# Design review: a nanobody against a CDGSH iron-binding protein

The target is an iron-binding zinc finger CDGSH type domain-containing protein from Chlorophyta.

Target sequence: MAMSLRASLARVAAQPARVGRRSVVSVQATGVINPSVKKDLDKVVDTIKADEIEGKKGVFCRCWRSAKFPYCDGKHAAHNKETGDNVGPLIIEKP

Starting nanobody: QVQLVESGGGLVQAGGSLRLSCAASGADDDFFVMTWFRQAPGKEREFVAAVALFDGSTTYLPSVKGRFTISRDNAKNTVYLQMSSLKPEDTAVYYCGGEGLDYSRGGYAKYYWGQGTQVTVSS

Predicted starting complex, target first:
């Protein structure tokens, strides 16, 4: 009798697929700006000196999807198309 | 007026290759990213490839990575998509896109699209 009341726990356990789905649903997808860049660090910070920028412009990622973060590689275009977002890079122009 | 004109589409057998070109013309060529998208019959337009023009960095749709190569010829203001190992599922209208700055509006991005070029891959 008391064990069958803990079978209500078994009802929870009997649907481990719901609990197992938590790992899929609990993925950072909706609430996280940075899904993948250097997640082993406490914070991702990049320092670029203006004179390190080659040419007239530096183009930097603001979508957090670039494989060359912090530099733009055009991934924002794919991201925007998939999600309906409107994110683009930060552009720094040198004198 | 900036215009993007695609060319190089056609009919090709599976396993074959095509090279698409996108010529940019007009007064403003201050693009920072150029792209290829495609649209198969009955499907939404999907991203294929992009090149960041300041350093040549590229991004690809996973299903085309290793088969397609995006590149740019700065001297001709032209972007290419070299397609190899083509499959029937690559059949689509391919569109060139460009992201440029509109300095008259404080640097807002302005998007330019070409008319598209048909690619048909037969088995």
């Amino acid at each position: 009798m008391a064990m069958s009341l803990r079978a209500s726990l078994a009802r929870v356990a009997a649907q481990p697929a719901r609990v197992g789905r938590r790992s899929v649903v609990s993925v950072q997808a909706t609430g996280v700006i940075n899904p993948s860049v250097k997640k082993d660090l406490d914070k991702v910070v990049d320092t670029i000196k203006a004179d390190e920028i080659e040419g007239k412009k530096g183009v930097f990622c603001r979508c957090w999807r670039s494989a060359k973060f912090p530099y733009c590689d055009g991934k924002h275009a794919a991201h925007n198309k998939e999600t309906g977002d409107n994110v683009g890079p930060l552009i720094i122009e040198k004198p | 007026q900036v215009q993007l004109v695609e060319s190089g589409g056609g009919l090709v057998q599976a396993g074959g290759s095509l090279r698409l070109s996108c010529a940019a013309s007009g007064a403003d060529d201050d693009f920072f990213v150029m792209t290829w998208f495609r649209q198969a019959p009955g499907k939404e337009r999907e991203f294929v490839a992009a090149v960041a023009l300041f350093d040549g960095s590229t991004t690809y749709l996973p299903s085309v990575k290793g088969r397609f190569t995006i590149s740019r010829d700065n001297a001709k203001n032209t972007v290419y998509l070299q397609m190899s190992s083509l499959k029937p599922e690559d059949t689509a209208v391919y569109y060139c896109g460009g992201e440029g700055l509109d300095y008259s509006r404080g640097g807002y991005a302005k998007y330019y699209w070409g008319q598209g070029t048909q690619v048909t891959v037969s088995s």

All structures, and every verdict on whether a change strengthens, weakens or maintains binding, come from computation rather than experiment.

## CDR1 and the target's Pro89 and Ile91

The first mutant carries Phe32Tyr in the nanobody's CDR1 (numbering is sequential along each chain), where phenylalanine rests against the target's Pro89 and Ile91. The calculation favors it, and it becomes the parent. Tyrosine keeps both contacts, so its ring still suits this nonpolar patch, but the contacts do not explain the gain.

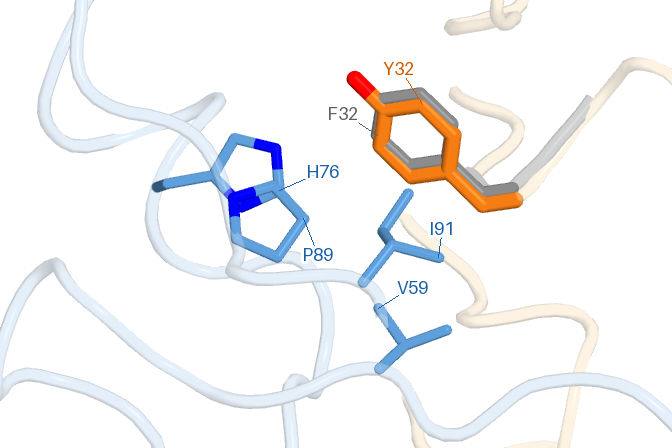
Phe32Tyr near the target's Pro89 and Ile91, with the old side chain gray, the new one orange and target residues blue. Only one of the repeated predictions is pictured each time, with dashes for its possible hydrogen bonds; only those that persist from model to model count as bonds in the text.

## Polar contacts of CDR2 and CDR3

Ser57Ala, Leu101Phe and Tyr103Phe come together. In the parent, Ser57 hydrogen-bonds to target Lys68, Leu101 touches target Ile91, and Tyr103 hydrogen-bonds to target Lys57 and Glu93. The mutant scores far below the parent. The new side chains keep their packing partners, but the hydrogen bonds vanish with the two hydroxyls. That loss may matter, as may the extra bulk at 101, and the effects cannot be separated.

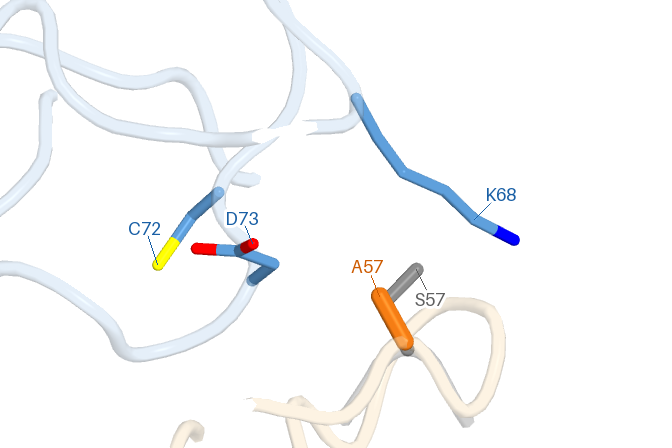
Ser57Ala beside the target's Lys68, Cys72 and Asp73.

The next mutant combines Asp55Pro, Thr59Tyr and Tyr103Phe. Binder Asp55 forms a salt bridge with target Lys68, binder Thr59 hydrogen-bonds to the side chain and backbone of target Asp73, and Tyr103 bonds as above. The set is predicted to be harmless, without displacing the parent. Pro55 meets target Tyr71, Tyr59 lies across target Asp73, Lys75 and Ala78, and Phe103 has no lasting contact. New packing may offset the lost polar bonds.

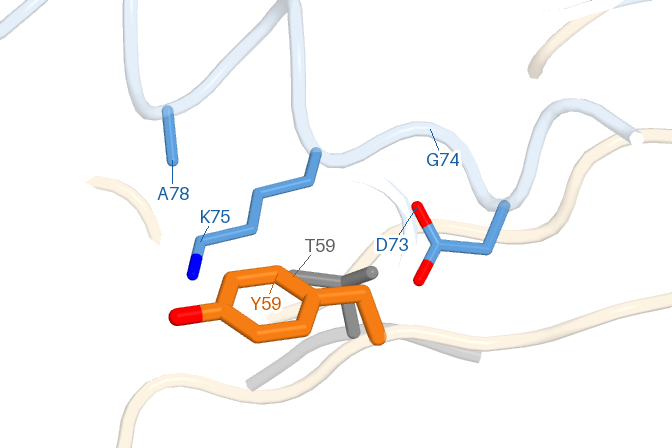
Thr59Tyr with the target's Asp73, Lys75 and Ala78.

## CDR2 against the target's Val59, Cys72 and Asp73

Phe54Tyr adds a hydroxyl to a ring that touches the target's Val59, Tyr71 and Cys72. It scores level with the parent and is not kept. Tyrosine gives up Tyr71 and gains a hydrogen bond to the Cys72 backbone, apparently an even trade.

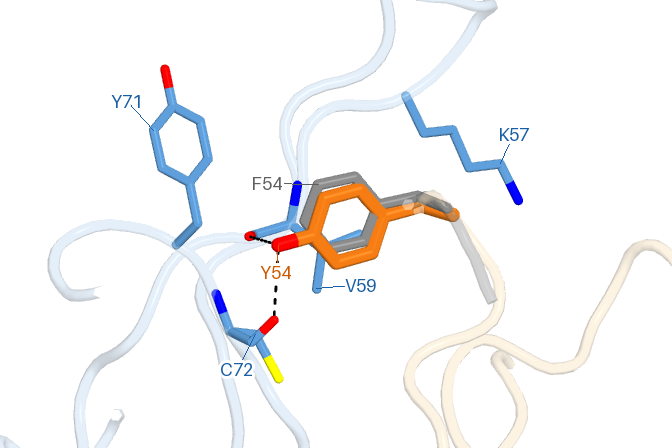
Phe54Tyr among the target's Val59, Tyr71 and Cys72.

Phe54Met replaces the same ring with a flexible chain. The modelled interaction is essentially unchanged, and the parent stays. Methionine leans on the target's Lys57 and Val59, suggesting that this position does not need an aromatic ring.

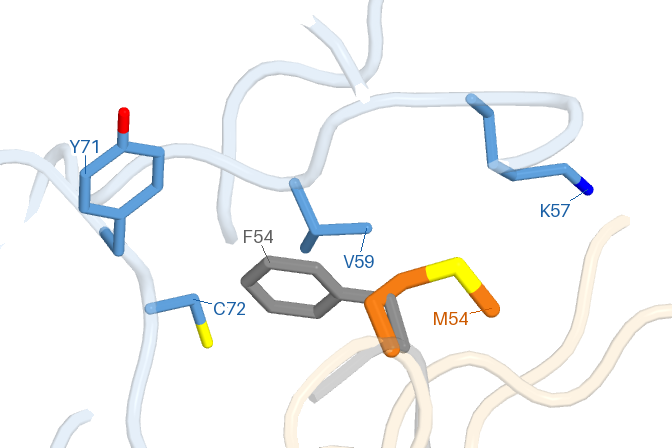
Phe54Met among the target's Lys57, Val59, Tyr71 and Cys72.

Ala52Asp alters a small side chain that sits against target Asp73. The calculation strongly disfavors it, and no reliable binding pose emerges. A carboxylate here probably loses access to water while facing another negative charge.

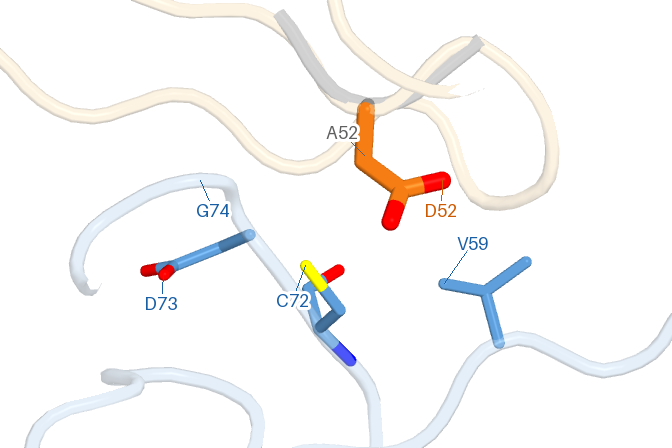
Ala52Asp laid onto the parent's pose, near the target's Cys72, Asp73 and Gly74.

## Loops around the target's Lys68 and His76

Tyr32Phe, Asp55Ile and Gly107Ala change, respectively, the ring on target Pro89 and Ile91, the partner of target Lys68, and a CDR3 glycine with no stable contact. The modelled interaction gets weaker. Phe32 keeps its partners, Ile55 takes over target Tyr71 and Cys72 from binder Phe54, and binder Ser57 loses its bond to Lys68. Undoing the favored Tyr32 plausibly contributes, though the shifts in CDR2 may too.

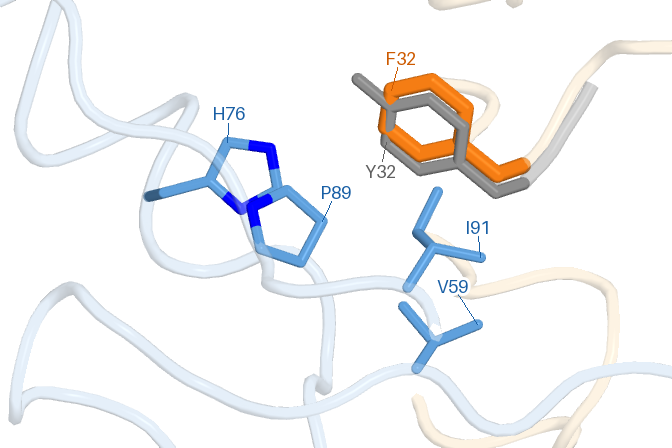
Tyr32Phe near the target's Pro89 and Ile91.

Asp55Arg, Thr59Leu and Tyr103Trp replace the polar partners of the target's Lys68, Asp73, Lys57 and Glu93. This mutant scores far below the parent and cannot be placed on the target with confidence. Arginine may be repelled by Lys68, but no single change can be blamed.

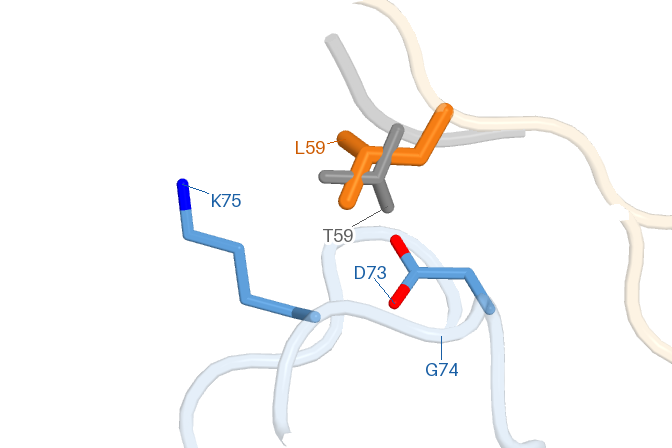
Thr59Leu with the target's Asp73, Gly74 and Lys75.

Phe54Leu and Asp55Tyr, at the contacts with target Val59 and Lys68, are joined by Glu99Leu in CDR3, where glutamate hydrogen-bonds to target His76. The combination is predicted to be very harmful. Leu54 only grazes the target, Tyr55 bonds to the Val59 backbone, and Leu99 moves to target Pro89. Binder Tyr32 leaves Pro89 and binder Leu101 leaves target Ile91, which suggests a broad rearrangement that new hydrogen bonds fail to repay.

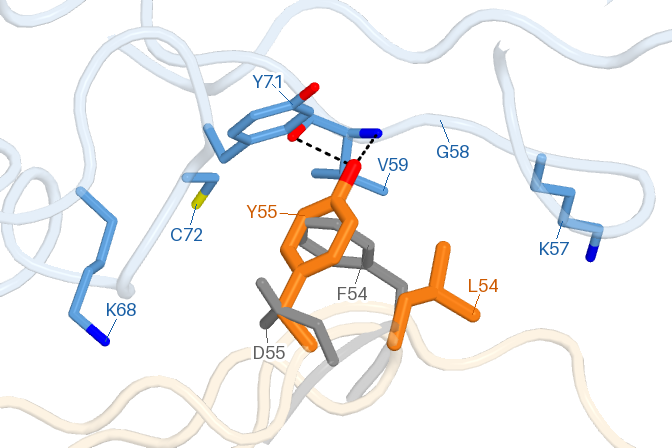
Phe54Leu and Asp55Tyr with the target's Val59, Lys68 and Tyr71.

## CDR2 between the target's Lys57 and Asp73

Ala52Lys puts a positive charge in place of the alanine touching target Asp73. It is heavily disfavored by the calculation and yields no trustworthy pose. Since both charges fare badly here, the cost of burying a charged group likely outweighs any attraction to Asp73.

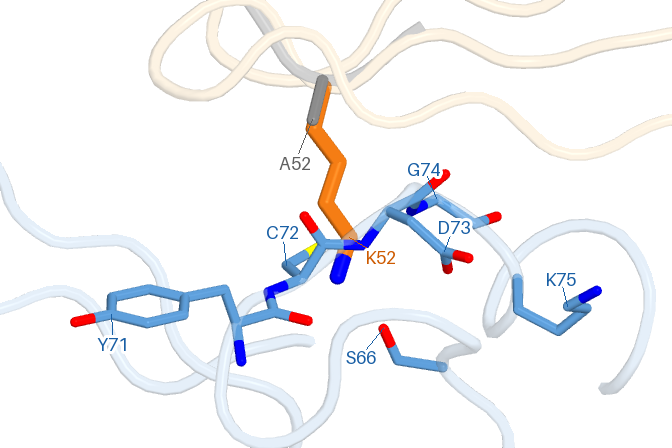
Ala52Lys laid onto the parent's pose, near the target's Tyr71, Cys72 and Asp73.

Phe54Leu, Asp55Gly and Ser57Arg replace the ring on target Val59 and both polar partners of target Lys68. The result is about even with the parent, which is retained. Leu54 and Gly55 make no persistent contact, while Arg57 lies along the target's Lys68, Tyr71 and Asp73, perhaps making up the difference.

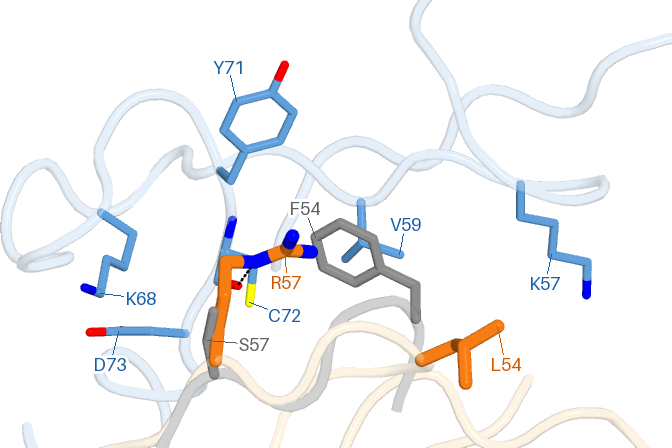
Ser57Arg and Phe54Leu with the target's Val59, Lys68, Tyr71 and Asp73.

Ala52Met, Phe54Tyr and Asp55Gly change the alanine on target Asp73, the ring on target Val59 and the salt bridge to target Lys68. The mutant scores above the parent and replaces it, carrying all three changes forward. Met52 spans the target's Val59, Cys72 and Asp73, Tyr54 rests on its Lys57 and Val59, and the polar bonds to Lys68 are gone. An uncharged chain filling space at 52 is a plausible reason, since Phe54Tyr alone is neutral, but Ala52Met is not tested by itself.

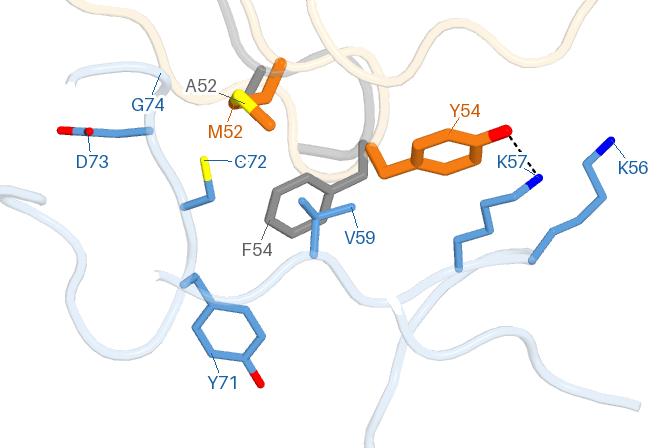
Phe54Tyr and Ala52Met with the target's Lys57, Val59, Cys72 and Asp73.

Tyr54Arg exchanges the ring now lying on target Lys57 and Val59 for a charged chain. The change is predicted to be harmful. Arginine loses Val59 and sits close to the positive Lys57, so repulsion is a likely cause.

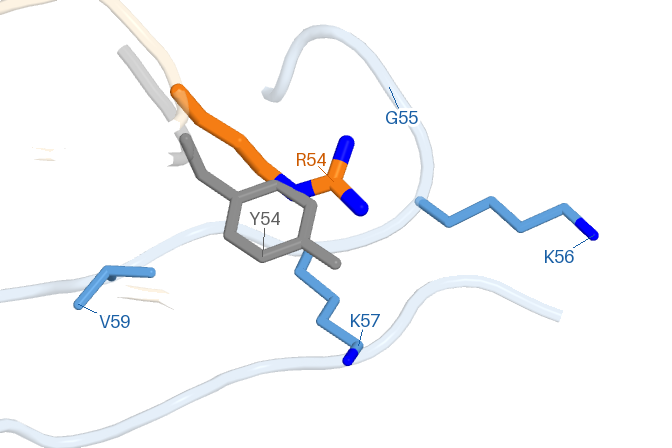
Tyr54Arg beside the target's Lys56, Lys57 and Val59.

## CDR1 and the far end of CDR2

Val33Arg lengthens a CDR1 residue that only brushes the target's Gly74 and His76. The modelled interaction gets much weaker, and the nanobody's placement becomes uncertain. There is probably too little room for a long, charged side chain against this stretch of the target.

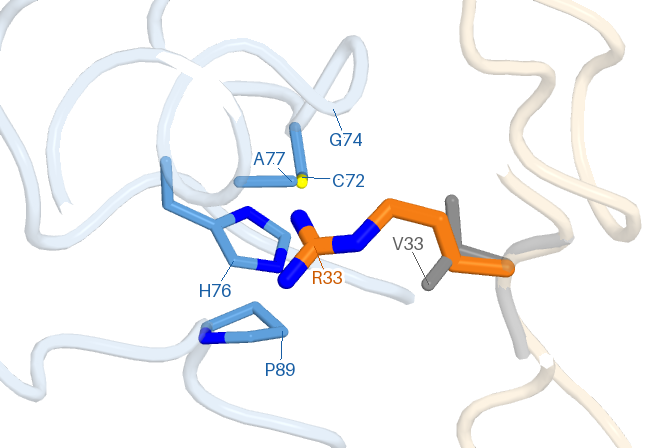
Val33Arg laid onto the parent's pose, near the target's Gly74, His76 and Ala77.

Asp30Glu, Ser57Asp and Thr59Ile are made together. Binder Asp30 pairs with target Lys57, while binder Ser57 touches target Asp73 and binder Thr59 hydrogen-bonds to it. The mutant scores far below the parent. Glu30 keeps its salt bridge and Asp57 gains one with target Lys68, but Ile59 cannot bond to Asp73. Those bonds are also lost in the harmless Thr59Tyr mutant, so the trouble may lie in crowding Asp73 with both an acid and a branched nonpolar group.

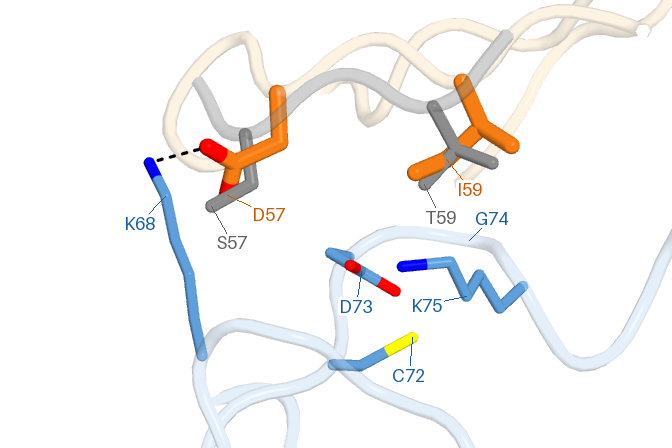
Thr59Ile and Ser57Asp with the target's Lys68, Asp73 and Lys75.

## The periphery of CDR1 and CDR3

Phe31Leu, Tyr108Asn and Lys110Ile affect binder residues with no regular partner on the target. They are predicted to be harmless and are not kept. The replacements also stay out of contact, which likely explains the indifference.

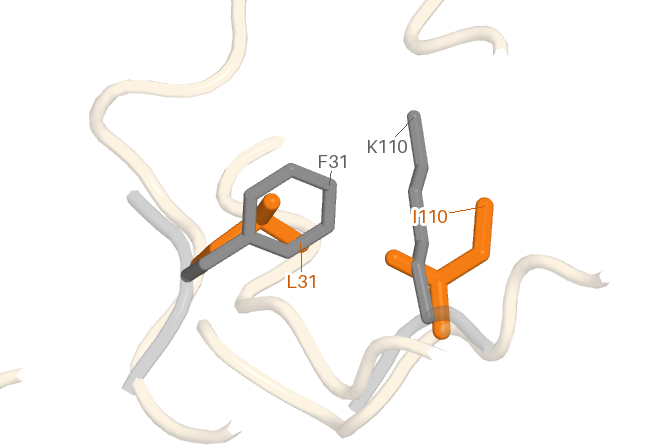
Lys110Ile and Phe31Leu, with no target residue close enough to draw.

Tyr111Pro changes another CDR3 residue that lacks a stable target contact. It scores about the same as the parent, which stays. Proline finds no partner either, and a new contact between binder Phe37 and target Ala77 brings no evident benefit.

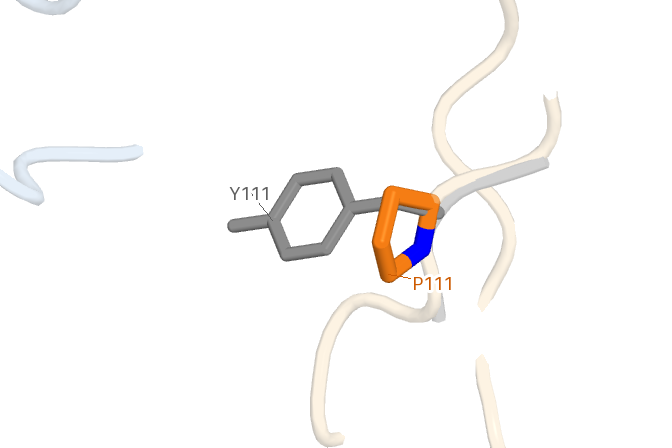
Tyr111Pro, with no target residue near enough to show.

## The whole interface

The best design carries Phe32Tyr, Ala52Met, Phe54Tyr and Asp55Gly. It scores far above the starting nanobody, and its interface is predicted with moderate confidence.

Final sequence: QVQLVESGGGLVQAGGSLRLSCAASGADDDFYVMTWFRQAPGKEREFVAAVMLYGGSTTYLPSVKGRFTISRDNAKNTVYLQMSSLKPEDTAVYYCGGEGLDYSRGGYAKYYWGQGTQVTVSS

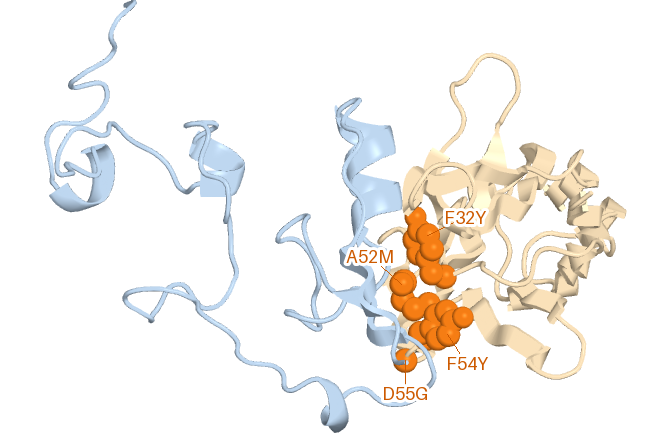
The final complex, with the target pale blue, the binder pale orange and side chains that differ from the start as orange spheres.

The predictions favor a binder that covers two nonpolar patches. On the target's Pro89 and Ile91, tyrosine is preferred to phenylalanine at binder position 32, with Leu101 alongside. Around the target's Val59 and Cys72, they favor uncharged side chains at 52 and 54, best as methionine and tyrosine together with Gly55. A salt bridge to target Lys68 appears dispensable.

Polar pairs complete the modelled interface: binder Asp30, Thr59, Glu99 and Tyr103 meet target Lys57, Asp73, His76 and Glu93, respectively. These positions are changed only in combinations, so keeping them is prudent, though none is shown to be essential. The framework's Phe37 and Phe47, never varied, cover the target helix at Ala77, Ala78 and Lys81. Binder positions 31, 108, 110 and 111 tolerate the changes tried. The predictions argue against either charge at 52, arginine at 33 or 54, and, in most cases, replacing several polar contacts at once.